The target is the putative Se/S carrier protein-like domain-containing protein from Clostridium.

Target sequence: MTQYYVLVFKNTLDSIKAEKFLKENSINMTIMPTPTGITQSCGISIKVNPDDINKIKELITENKLTAKAIFGREQSAYRRIYNNEE

Starting minibinder sequence: MSKLTKEMIEDLEEIISDPIGSKKAKKEARKLLKDLKSGKEAEKLENYHNKVLKELKAQGELPKFAIKDVRYFIVALYMLLLNPGAFDLNN

All structures and changes in binding described here are computed predictions, not laboratory measurements.

The first candidate makes the edit D69M in helix 4 of the starting binder, the initial reference, and the predicted interaction is greatly weakened. D69 hydrogen-bonds to the target's T12 and G43 backbone and rests against its C42. Methionine cannot replace the carboxylate in those bonds, which may explain why this candidate has no reliably modelled pose.

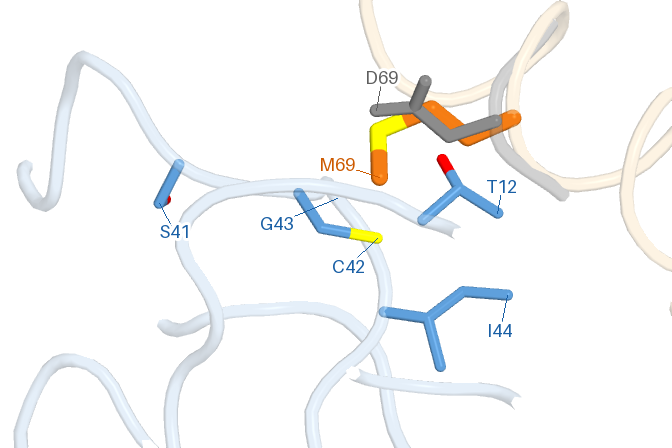
D69M beside target T12, C42 and G43, with the old side chain gray, the new one orange and target residues blue. These views use one predicted model apiece and draw its polar contacts as dashes; a bond that most other predictions lack is treated as absent in the text.

With V70W, also in helix 4, engagement with the target likely fades sharply. V70 sits against I44 on a target strand, whereas the tryptophan candidate cannot be placed with confidence. Both side chains are hydrophobic, so the indole is probably too large for the space.

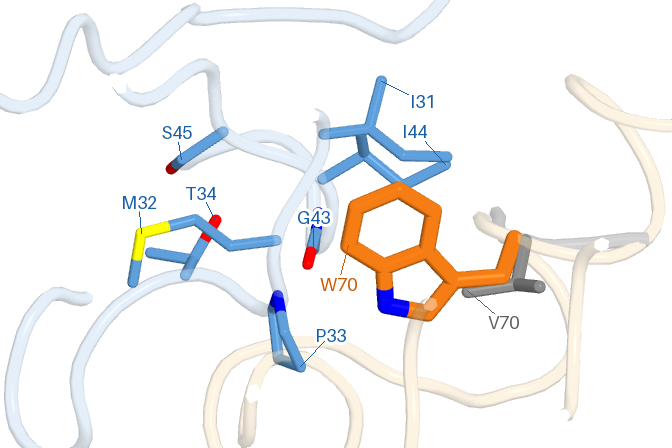
V70W with target residues including I31, P33 and I44.

Under L77K, further along helix 4, the interaction is expected to be strongly favoured. Leucine lies against target E19 without offering anything to its charge. Lysine keeps that contact and adds a salt bridge, which appears to outweigh both the nearby positive charge of target K23 and the loss of packing by binder Y72 on target I16 and binder F73 on target E19. This candidate becomes the reference.

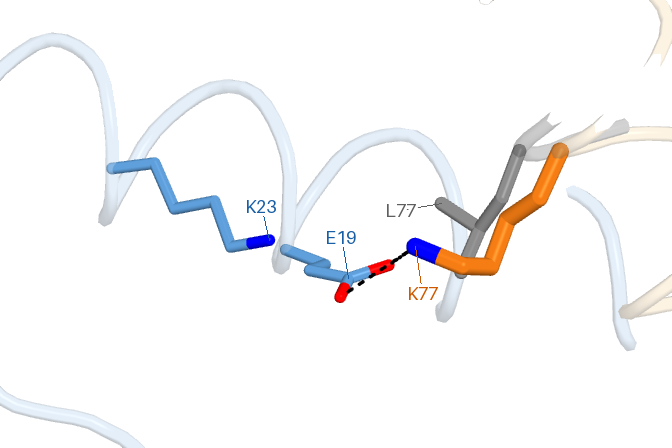
L77K with target E19 and K23.

For L56I, in helix 3, the upshot is that predicted binding improves. Leucine touches target I31, M32 and I44, while isoleucine touches I31 and P33. Branching closer to the backbone may fit this nonpolar strand surface better, although the contacts alone do not establish why. The edit is carried forward with L77K.

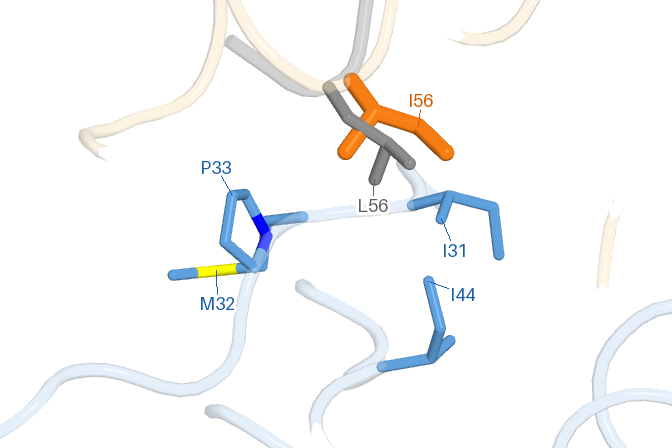
L56I with target I31, M32, P33 and I44.

All told, the D69A candidate is predicted to bind more weakly than the reference. Alanine still touches target G43 but gives up the hydrogen bond to its backbone and the contact with neighbouring C42. Elsewhere, binder A76 leaves target I16, while binder F65 and L89 reach target G43 and K20, respectively. Together with D69M, this suggests that the target loop needs a polar partner.

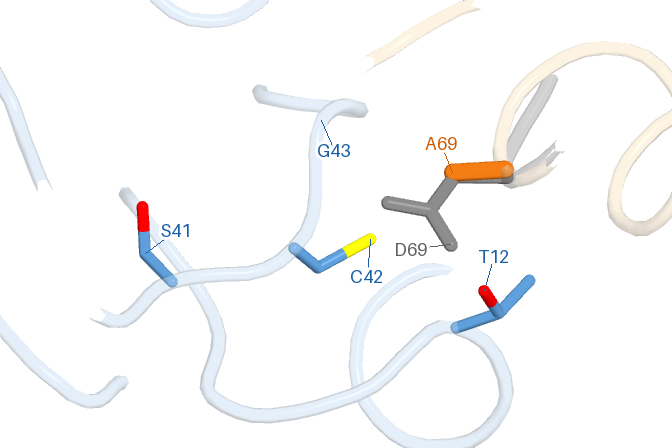
D69A with target T12, S41, C42 and G43.

With E61G, in the loop between helices 3 and 4, modelled recognition is poorer than in the reference. Either residue only grazes target P33, but the surroundings shift: binder P63 replaces L62 against that proline, binder F65 meets target T36, and binder A76 loses target I16. Glycine may make the loop too flexible to hold the helices in place.

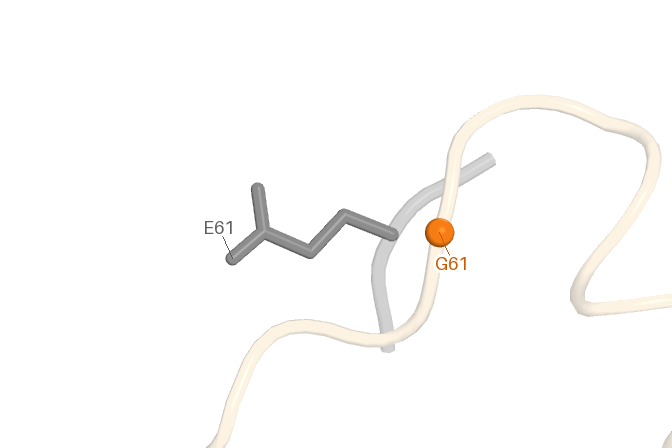
E61G in its binder loop.

In the L89Y candidate, edited in the binder's C-terminal loop, the computed interaction is essentially preserved. Both leucine and tyrosine lean on target K17, and the ring and hydroxyl find no additional partner. The reference retains leucine.

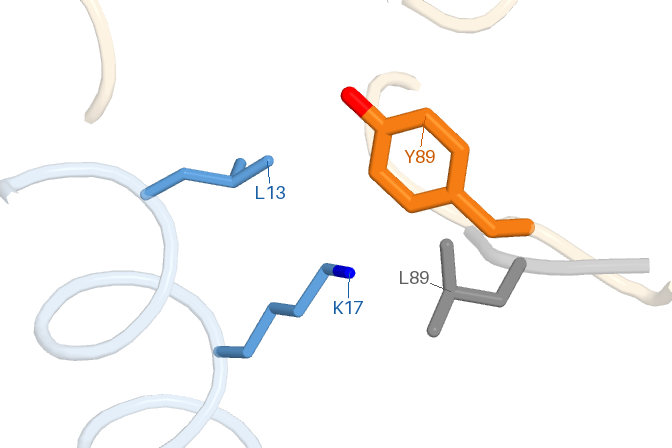
L89Y with target L13 and K17.

The F73E candidate's engagement with the target likely falls away steeply. From helix 4, F73 spans T12, S15 and I16 on the target's helix and I31 and I44 on its strands. Glutamate yields no dependable pose, presumably because it removes the ring and brings a charge into a largely hydrophobic pocket.

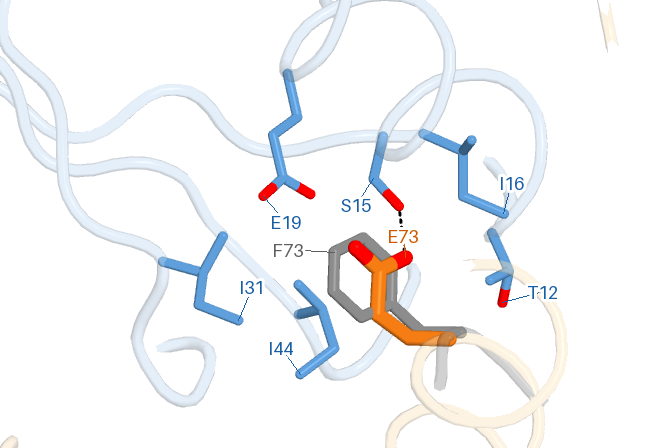
F73E with target residues including S15, I16, I31 and I44.

Under G21Y, in a loop nearer the binder's N terminus, the interaction is expected to be favoured. Glycine has no consistent partner, whereas tyrosine settles against target L13. Binder I20, L80 and F87 also gain contacts, with target L13, K20 and I16, respectively. The benefit plausibly comes from covering more of the target's helix, and G21Y joins the reference.

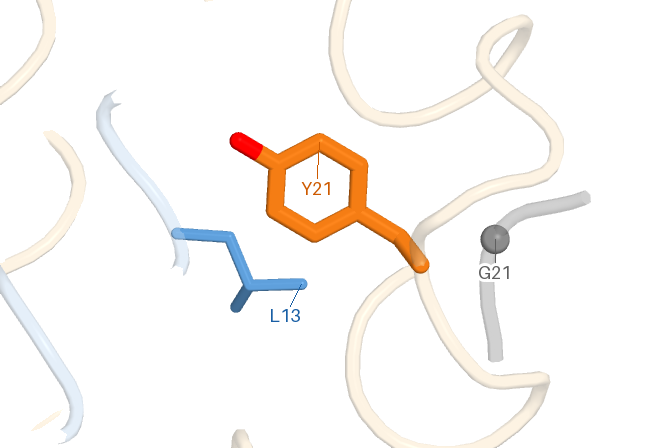
G21Y with target L13.

For V70E, the result is that predicted binding deteriorates severely. Valine's contact with target I44 gives way to a complex whose arrangement is uncertain. Burying a carboxylate against isoleucine would be costly, and with V70W this points to a position that needs to be both compact and nonpolar.

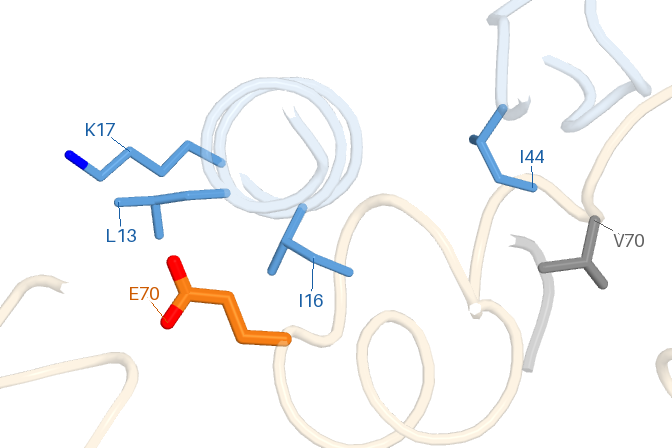
V70E with target L13, I16, K17 and I44.

Overall, the A66R candidate, edited in helix 4, is modelled as binding more weakly. Alanine fits close against target G43, but arginine finds no lasting contact. Binder D69 also loses target C42 and its hydrogen bond to the G43 backbone, while contacts shift around binder I20, Q59 and P63. The long side chain seems to pry the helix away from the target loop.

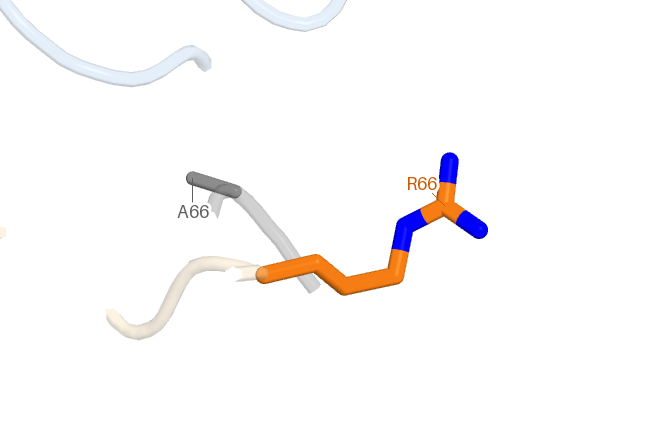
A66R in helix 4 of the binder.

With F73I, predicted recognition is far poorer than in the reference. Isoleucine keeps target I16 and I44 but no longer reaches T12, S15 or I31, and a new contact between binder F65 and target G43 does not compensate. Hydrophobicity alone therefore seems insufficient without the reach of a ring.

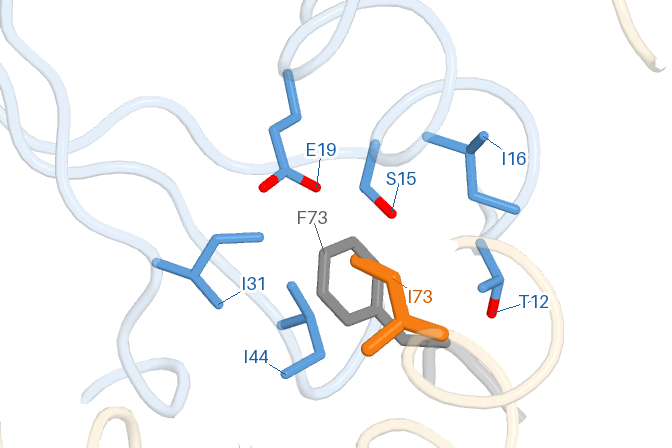
F73I with target T12, S15, I16, E19, I31 and I44.

In the F73Y candidate, the modelled interaction is roughly preserved. Tyrosine retains target T12, I16, I31 and I44, loses S15, and hydrogen-bonds to E19. Meanwhile, binder A76 and F87 part from target I16, and binder L80 from target K20. The new bond may simply offset the lost packing, and phenylalanine stays in the reference.

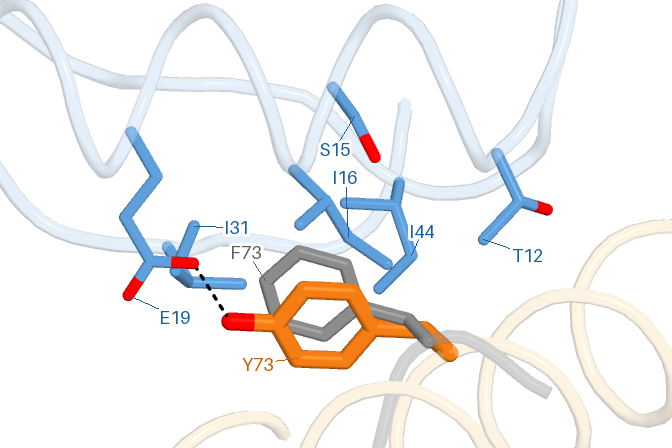
F73Y with target T12, S15, I16, E19, I31 and I44.

With P84Q, in the loop after helix 4, engagement likely fades. Proline only brushes target K20, and glutamine makes no persistent contact. The other losses lie at a distance, as binder F73 leaves target S15 and binder F87 leaves target L13. Proline's restricted backbone may thus help to position other interface residues.

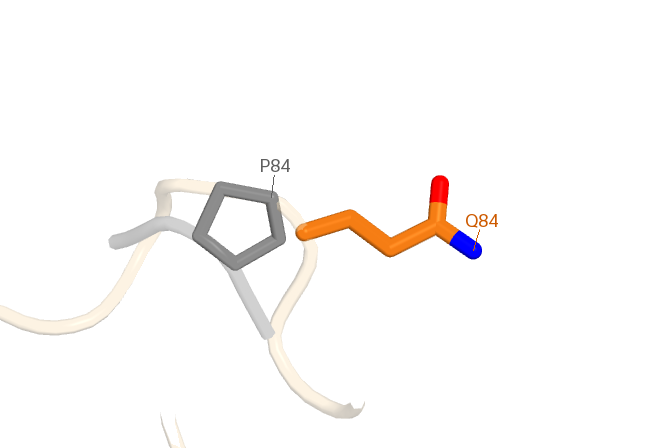
P84Q in its binder loop.

Under P84F, the interaction is expected to be strongly disfavoured. No trustworthy pose emerges, and proline's marginal contact with target K20 cannot explain so large an effect. That both a polar and an aromatic replacement fare worse is consistent with a role for proline in shaping the loop.

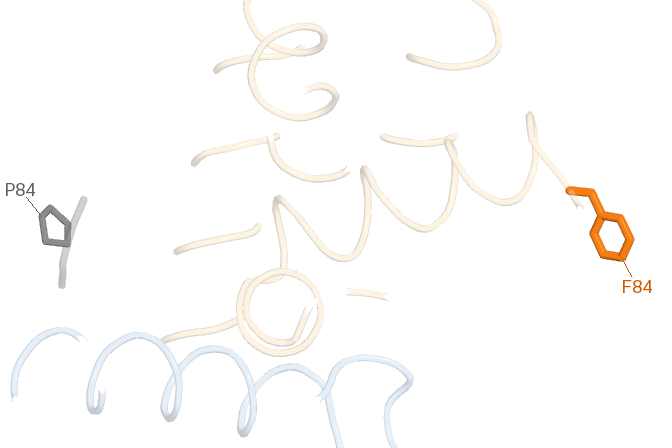
P84F in its binder loop.

For Y72K, in helix 4, the conclusion is that predicted binding improves. Lysine lies against target T12 just as tyrosine does, while binder I20 gains target N11 and binder F73 loses target T12. No new salt bridge appears, and these small shifts leave the gain unexplained. The edit is kept.

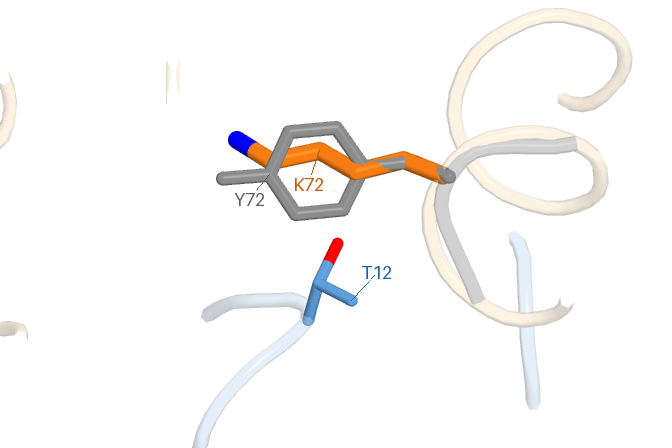
Y72K with target T12.

The best design overall combines G21Y, L56I, Y72K and L77K. Its interface is modelled with confidence, and it is predicted to bind far better than the starting binder.

Final sequence: MSKLTKEMIEDLEEIISDPIYSKKAKKEARKLLKDLKSGKEAEKLENYHNKVLKEIKAQGELPKFAIKDVRKFIVAKYMLLLNPGAFDLNN

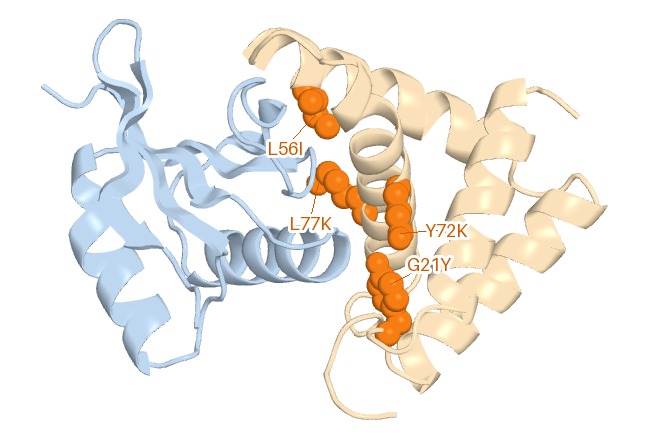
The whole final complex, with the target pale blue, the binder pale orange and the side chains that differ from the start as orange spheres.

The predictions favour a binder that lays helix 4 across the hydrophobic surface formed by target I16, I31 and I44. Binder position 73 needs an aromatic ring, with phenylalanine and tyrosine about equal, and position 70 a compact nonpolar side chain such as valine. Polar contacts flank this core. On one side, binder D69 hydrogen-bonds to the backbone of target G43, with a small residue at binder position 66 apparently allowing the close approach. On the other, binder K77 pairs with target E19. Further out, the favoured binder residues are isoleucine at 56 against target I31 to P33, tyrosine at 21 against target L13, and lysine at 72 beside target T12, while position 89 accepts leucine or tyrosine.

The same predictions argue against a negative charge at binder position 70 or 73, great bulk at 66 or 70, a smaller aliphatic residue at 73, and nonpolar replacements for D69. They also favour keeping the binder's loop residues E61 and P84, which scarcely meet the target but may position the residues that do.